# Mutating a minibinder against a Streptomyces DUF3224 protein

The target was a DUF3224 domain-containing protein from Streptomyces.

Target sequence: MPVQISGHFTFDDWQEHPLTPEDASPRLTRAEVTNTFTGGIEATATACAYTNLYLTADTGSFTGLEVFTGTVDGRRGGFAAEERGVFTAEGQVHCTFEVVPGSGTGELTGLRGSGSFTHTHGAATVPYTFTYDLDRHP

Starting binder sequence: DAIDAEVTRRGDRYTFPFSEPVDERARQGAREAARRLRIHLDFGQPGKASWEFFVGDRYFRLAVESDGADPVRATARLERLPPR

Predicted complex (target, then binder):
Amino acid sequence: MPVQISGHFTFDDWQEHPLTPEDASPRLTRAEVTNTFTGGIEATATACAYTNLYLTADTGSFTGLEVFTGTVDGRRGGFAAEERGVFTAEGQVHCTFEVVPGSGTGELTGLRGSGSFTHTHGAATVPYTFTYDLDRHP
Amino acid sequence: DAIDAEVTRRGDRYTFPFSEPVDERARQGAREAARRLRIHLDFGQPGKASWEFFVGDRYFRLAVESDGADPVRATARLERLPPR
């Protein structure tokens, strides 16, 4: 039975470098960041990495992977998520993410789920939702 | 040497000193990098961000660290690096 939870995250230590030459269009970069989730997911200083594709200076798309250690709805363990999204001309980031099958550990063994977030330029925190189920087997 | 760049949505401007003398082409590249870091500096929490970029065969890092205040207080530096 799927359960929906929500919360917010903050981020720190965004580091980004180019993968394509100076004048390439589109332009490809690699970024790394640490996120701290609160609410339904509690996880401090996640390891998160993105590959970003810029179609203009401020628009494009990205994919990424993020590793969480902490709790989901009070259950302790870890998991990883695959992420994808876009940067818009209005300064928003829209992202969906899915739990990588088999990545759950501890009380999160068998975790499945997906979520989304939208970050608006200038916002102090990023709200997210996450819908999950635990793949419990006898 | 240095560049001026808008750091926040409100148009606060900071001067970003260079670790070495640079030409106009490098200054233009650094202004572009600073525009991208503005997004990260407008956040309402303390933090760090950096962006690396080429200017021809030269490679640079623009890095900032802020206290997350409004108006933001930040330190910044532009350094030349070996290419990745």
């Amino acid at each position: 039975m799927p359960v929906q939870i929500s919360g917010h995250f903050t981020f720190d230590d965004w580091q980004e470098h180019p993968l394509t030459p100076e004048d390439a269009s589109p332009r490809l970069t690699r970024a790394e960041v640490t996120n701290t989730f609160t609410g339904g997911i509690e996880a401090t200083a996640t390891a998160c990495a993105y590959t970003n594709l810029y179609l203009t200076a401020d628009t494009g798309s990205f994919t990424g992977l993020e590793v969480f250690t902490g709790t989901v709805d009070g259950r302790r363990g870890g998991f990883a998520a695959e992420e994808r999204g876009v940067f818009t001309a209005e300064g928003q980031v829209h992202c969906t993410f899915e739990v990588v099958p088999g990545s759950g550990t501890g009380e999160l063994t068998g975790l499945r789920g997906s979520g989304s977030f939208t970050h608006t330029h200038g916002a102090a925190t990023v709200p997210y939702t996450f819908t999950y189920d635990l793949d419990r087997h006898p | 040497d240095a560049i001026d760049a808008e750091v926040t949505r409100r148009g606060d401007r900071y001067t970003f000193p260079f670790s070495e003398p640079v030409d106009e082409r490098a200054r233009q590249g650094a202004r572009e990098a600073a525009r991208r870091l503005r997004i990260h500096l407008d956040f309402g929490q303390p933090g760090k961000a950096s962006w690396e970029f080429f200017v021809g065969d030269r490679y640079f890092r623009l890095a900032v660290e802020s206290d997350g205040a409004d108006p933001v207080r930040a330190t910044a530096r532009l350094e030349r690096l070996p290419p990745r």

Nothing was measured in the lab: every structure was predicted, and every effect was judged from the model's score for the interface.

## Candidate 1: Ile39Phe

Ile39Phe, in the binder's first helix, gave a predicted gain and became the reference, the design to beat. Both side chains rested against the target's His121, but an aromatic ring offers a broader surface and may have fitted the site better. Elsewhere, binder Arg9 reached target Gly122, and binder Arg36 gained a hydrogen bond to the backbone of target Ala57.

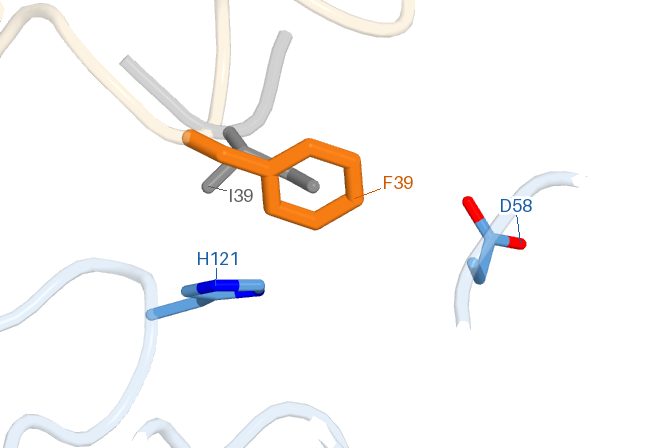
Ile39Phe beside target Asp58 and His121, with the old side chain in gray, the new one in orange and target residues in blue. Each close-up shows one of several predicted models, with close polar atoms joined by dashes; the description keeps to bonds found in a majority of the models.

## Candidate 2: Phe16Pro and Phe39Ile

With Phe16Pro in a loop and the reversal Phe39Ile in the helix, computed binding went down. Position 16 had no lasting target contact in either form, while Ile39 only grazed the target's His121. The binder shifted, and its Arg25 lost a salt bridge to target Glu22. This agreed with a preference for phenylalanine at 39, though proline's restricted backbone could also have contributed. Both phenylalanines stayed.

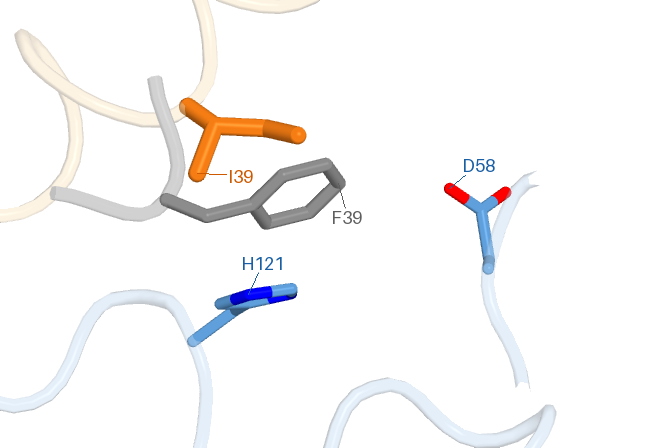
Phe39Ile with target Asp58 and His121.

## Candidate 3: Ser50Arg and Val55Arg

Ser50Arg and Val55Arg, both in the fourth strand, were inferior by the score and were dropped. Arg50 kept the backbone hydrogen bonds to target Trp14 and Glu16 and added a bond to Gln15, while Arg55 formed a salt bridge with target Glu22. However, binder Arg35, Phe39 and Phe54 lost contacts with target Asp58, His121 and Glu22, respectively. Those losses may have outweighed the attractive new interactions.

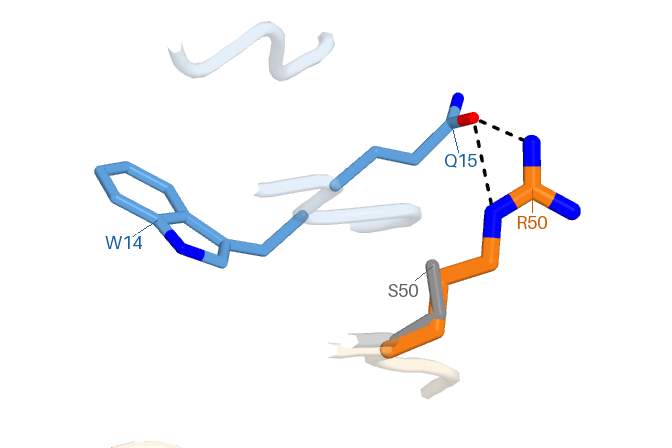
Ser50Arg next to target Trp14 and Gln15.

## Candidate 4: Arg31Glu and Gln45Arg

The candidate carrying Arg31Glu in the helix and Gln45Arg in the following loop was predicted to bind more tightly, and it became the reference. Gln45 had held no stable contact in the previous reference, whereas the longer arginine lay against target Thr10. Position 31 stayed off the interface, but binder Arg35, Arg36 and Arg38 gained packing against target Ala57, Phe87 and His121, respectively. Neither mutation was tested alone, so the credit could not be divided.

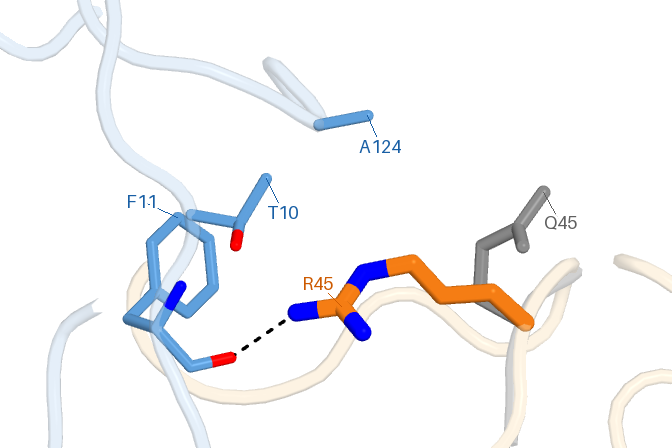
Gln45Arg with target Thr10, Phe11 and Ala124.

## Candidate 5: Arg35Lys and Leu41Phe

Pairing Arg35Lys in the helix with Leu41Phe in the loop produced a predicted loss, leaving the reference unchanged. Arg35 had leaned on target Ala57 and formed a salt bridge with Asp58, but lysine only brushed them. Either residue at 41 made marginal contact with target Phe11. Lysine keeps the charge but lacks arginine's reach and flat guanidinium group, which may have mattered here.

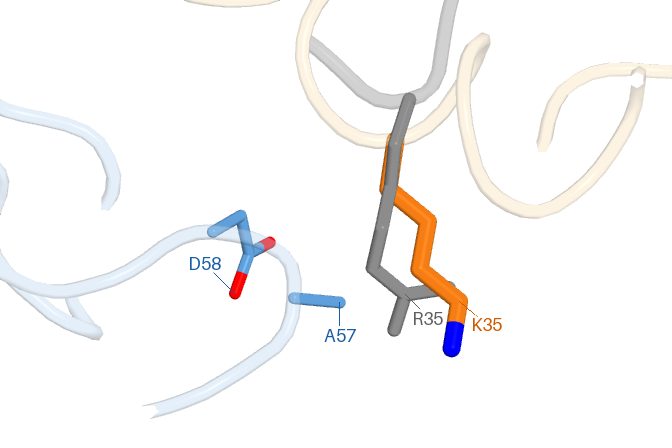
Arg35Lys beside target Ala57 and Asp58.

## Candidate 6: Arg36Val and Lys48Tyr

Arg36Val in the helix and Lys48Tyr in the fourth strand sent computed binding sharply down, and both were discarded. Valine gave up Arg36's packing against target Tyr54 and Phe87, and binder Arg35 lost its salt bridge. Tyr48 preserved the backbone bonding but no longer packed against target Asp13. Valine is short and poorly suited to helices, and tyrosine removed a positive charge beside two target aspartates, so either could have been costly.

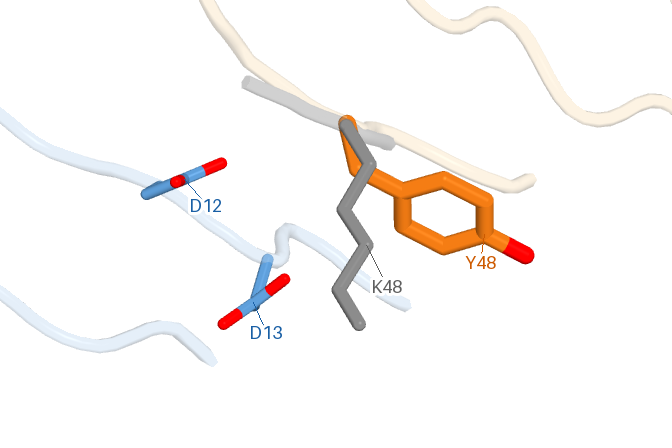
Lys48Tyr alongside target Asp12 and Asp13.

## Candidate 7: Pro17Ala

The loop mutation Pro17Ala left computed binding essentially unchanged and was not adopted. Neither residue engaged the target steadily. Contacts moved elsewhere, with binder Arg36 trading packing against target Phe87 for a hydrogen bond to the Ala57 backbone, but the changes apparently balanced out.

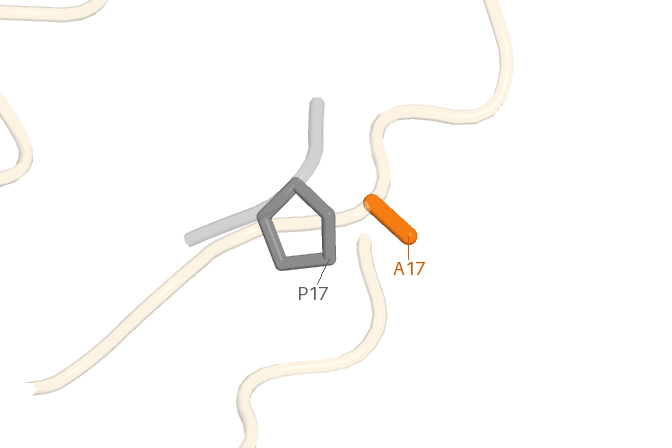
Pro17Ala, with no target residue near enough to be drawn.

## Candidate 8: Arg9Gln and Gly44Ser

Arg9Gln in the second strand and Gly44Ser in a loop were together superior by the score, and both entered the reference. Neither position had a persistent target contact in the previous reference or in this candidate, so the contacts did not explain the gain.

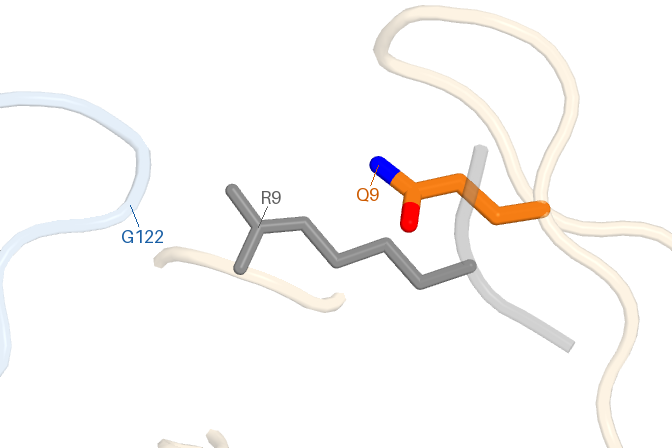
Arg9Gln shown with target Gly122.

## Candidate 9: Ala49Lys

Ala49Lys, in the fourth strand, caused a large predicted loss and was rejected. Lysine made fuller contact with target Trp14 than alanine had. Yet binder Arg35 let go of target Ala57 and Asp58, and binder Arg36 left target Phe87 to sit near the target's positively charged Arg27. A long, charged side chain at 49 seemed to disturb the seating of the helix.

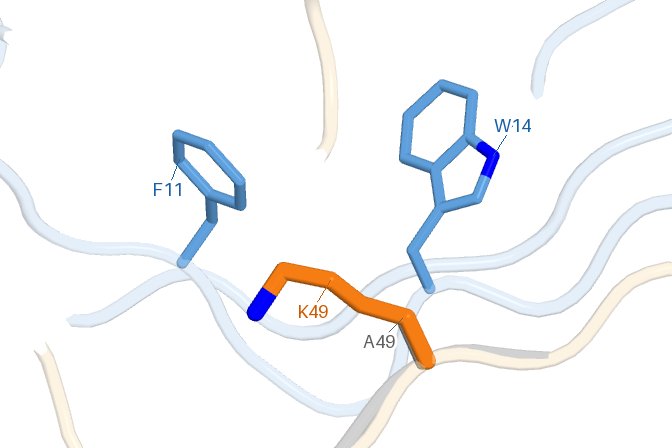
Ala49Lys near target Phe11 and Trp14.

## Candidate 10: Arg45Trp and Tyr59Met

With Arg45Trp in the loop and Tyr59Met in the fifth strand, the binder was predicted to bind far more weakly. Tryptophan lay against target Phe11 but lacked arginine's hydrogen bond to that residue's backbone and its contact with Thr10. Binder Arg38 also lost its backbone bond to target Gly122. Since Met59 still covered target Pro18, position 45 was the likelier cause, though it was not isolated. Neither mutation was kept.

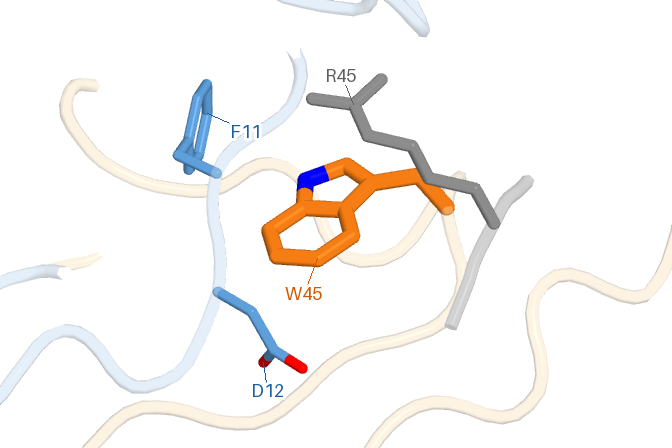
Arg45Trp with target Phe11 and Asp12, the old binder superimposed on the new pose.

## Candidate 11: Arg36Met and Trp51Phe

Computed binding fell with Arg36Met in the helix and Trp51Phe in the fourth strand, so the reference stood. Methionine touched target Tyr54 and Asp58 as well as Phe87. Phe51 still packed against target Trp14 and Glu16 but, lacking tryptophan's ring NH, could not donate a hydrogen bond to Glu16. The missing bond or the missing charge at 36 could have been responsible.

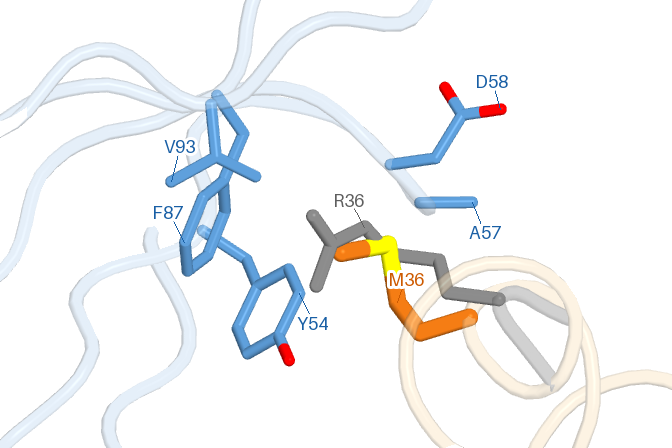
Arg36Met among target Tyr54, Ala57, Asp58, Phe87 and Val93.

## Candidate 12: Arg25Tyr

Arg25Tyr, in the helix, was inferior by the score and was set aside. In the reference, Arg25 only skimmed target Glu22, and tyrosine found no steady partner. Opposite charges attract even without close contact, so the arginine may have contributed more than its light touch suggested.

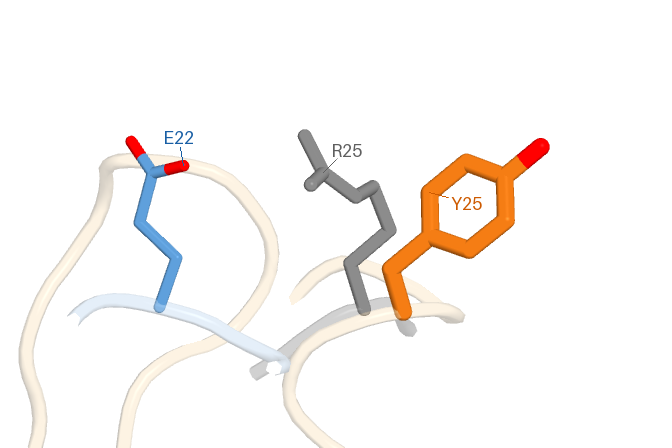
Arg25Tyr and target Glu22.

## Candidate 13: His40Tyr

His40Tyr, at the end of the helix, brought a predicted loss, and histidine was retained. Both rings sat against target Trp14, but with tyrosine present, binder Arg36 lost its packing against target Phe87. The larger ring may have nudged the helix out of its preferred position.

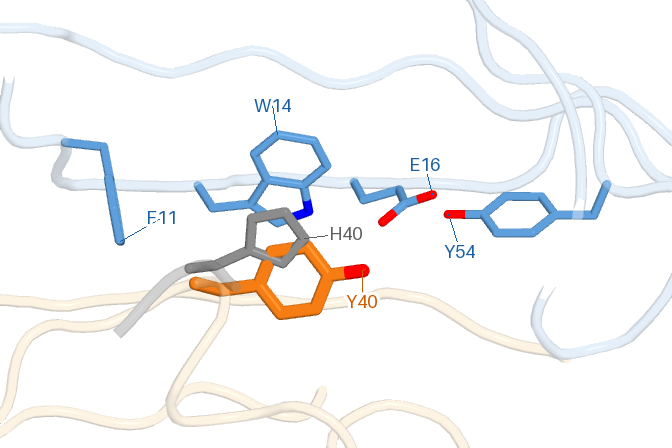
His40Tyr amid target Phe11, Trp14, Glu16 and Tyr54.

## Candidate 14: Arg45Trp and Ala49Trp

Combining Arg45Trp in the loop with Ala49Trp in the fourth strand gave a large predicted loss, and neither was carried forward. Trp45 met target Ala124 instead of Thr10 and Phe11, while Trp49 pressed against target Trp14. The binder shifted, and its helix lost contacts with target Ala57, Phe87 and Gly122. The added bulk probably fitted poorly, in line with the earlier results at both positions.

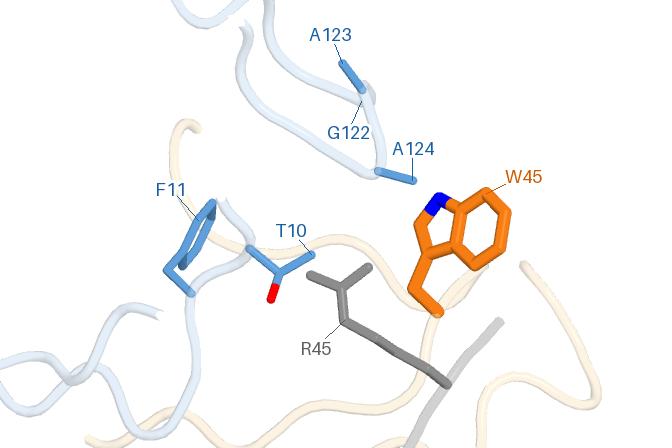
Arg45Trp with target Thr10, Phe11, Gly122, Ala123 and Ala124.

## Candidate 15: Trp51Arg

The fourth-strand mutant Trp51Arg was predicted to bind more weakly, so tryptophan stayed. Arginine formed a salt bridge with target Glu16, but it gave up packing against target Trp14 and approached the like charge of target Arg27. Several helix contacts also disappeared. A salt bridge was apparently a poor substitute for a ring that could both pack and donate a hydrogen bond.

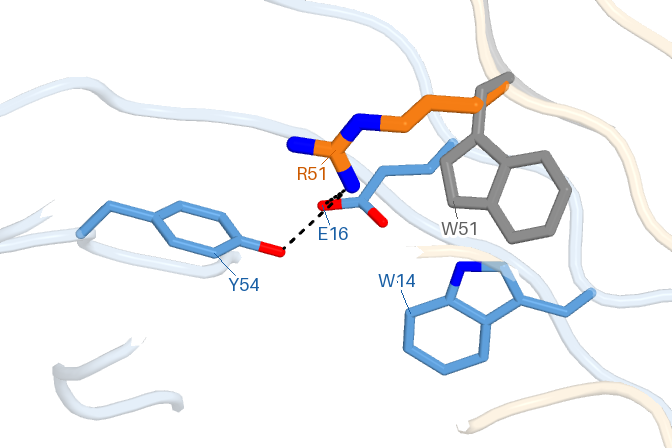
Trp51Arg beside target Trp14, Glu16 and Tyr54.

## Candidate 16: Phe53Tyr and Phe54Glu

Phe53Tyr and Phe54Glu, neighbours in the fourth strand, came out about level with the reference and did not replace it. Position 53 stayed at the fringe of target Pro18, while Glu54 lost phenylalanine's packing against target Pro18 and Glu22. Either that packing was dispensable or new contacts made up for it, such as a hydrogen bond from binder Arg84 to the backbone of target Pro18.

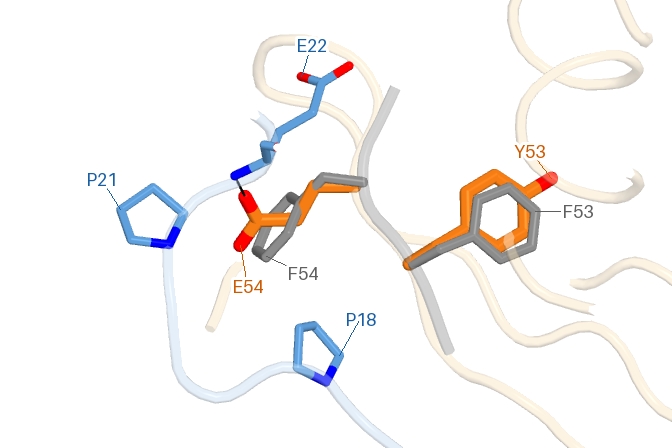
Phe54Glu and Phe53Tyr near target Pro18, Pro21 and Glu22.

## Candidate 17: Phe53Leu and Arg84His

Phe53Leu in the fourth strand, together with Arg84His at the C terminus, was far inferior by the score and was not kept. Leucine, like phenylalanine, hardly reached target Pro18. His84 lost arginine's hydrogen bond and packing with target His17, and the helix contacts rearranged. The shorter reach at 84 was one plausible cause, but Leu53 might also have altered the binder's internal packing.

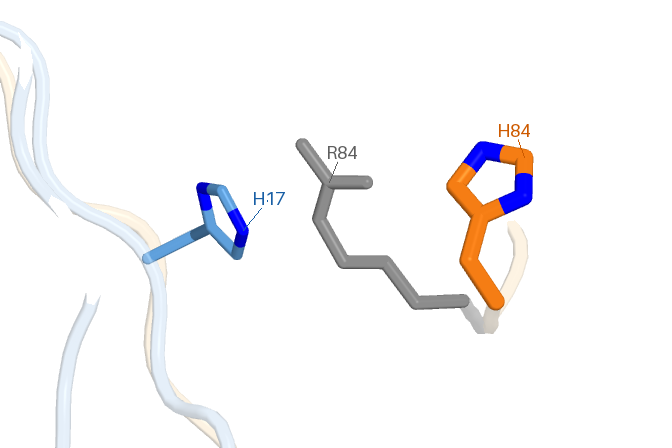
Arg84His with target His17.

## Candidate 18: Arg38Lys

Arg38Lys, in the helix, lowered computed binding, and the reference held. Arg38 had packed against target His121 and Gly122, bonding to the Gly122 backbone through both its side chain and its own backbone. Lysine kept the His121 contact but exchanged Gly122 for a salt bridge with target Asp58. Arginine's hydrogen-bonding geometry therefore seemed to matter beyond its charge.

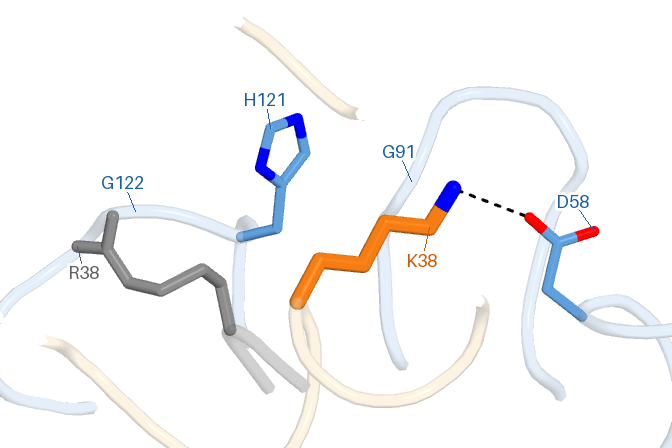
Arg38Lys among target Asp58, Gly91, His121 and Gly122.

## The final design

Candidate 8 was the best design overall, carrying Arg9Gln, Arg31Glu, Ile39Phe, Gly44Ser and Gln45Arg. It was far superior to the starting binder by the score, and its interface was predicted with confidence.

Final binder sequence: DAIDAEVTQRGDRYTFPFSEPVDERARQGAEEAARRLRFHLDFSRPGKASWEFFVGDRYFRLAVESDGADPVRATARLERLPPR

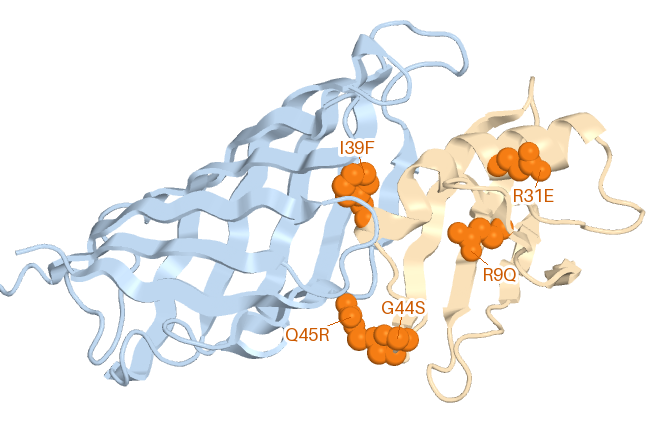
The whole final complex, with the target in pale blue, the binder in pale orange and side chains that differ from the start as orange spheres.

## What this target wants from a binder

The predictions favored a binder that paired its fourth strand with the target's backbone from Asp13 to Glu16, through binder positions 48, 50 and 52. Along that strand, they preferred a small alanine at 49 and tryptophan at 51, which packed against target Trp14 and hydrogen-bonded to Glu16.

On the helix, phenylalanine at 39 was the only gain traced to a single mutation. In the final model it nestled among target Gly91, Gln92, Val93, His119, Thr120 and His121. Beside it, the predictions favored arginine at 38 to bond to target Gly122, and histidine over tyrosine at 40 against target Trp14.

Paired mutations gave less direct support for arginines at 35, 36, 45 and 84, facing target Asp58, Phe87, Thr10 and His17, respectively, and for lysine at 48 beside target Asp13. Glu31, Gln9 and Ser44 arrived with predicted gains but had no clear interface role.

The changes to avoid, by these predictions, were bulk at 49, tryptophan at 45, lysine in place of the helix's interface arginines, and tyrosine in place of Arg25 near target Glu22. A new salt bridge or extra local packing often accompanied a predicted loss when existing contacts gave way, so the favored designs kept the strand and helix seated together.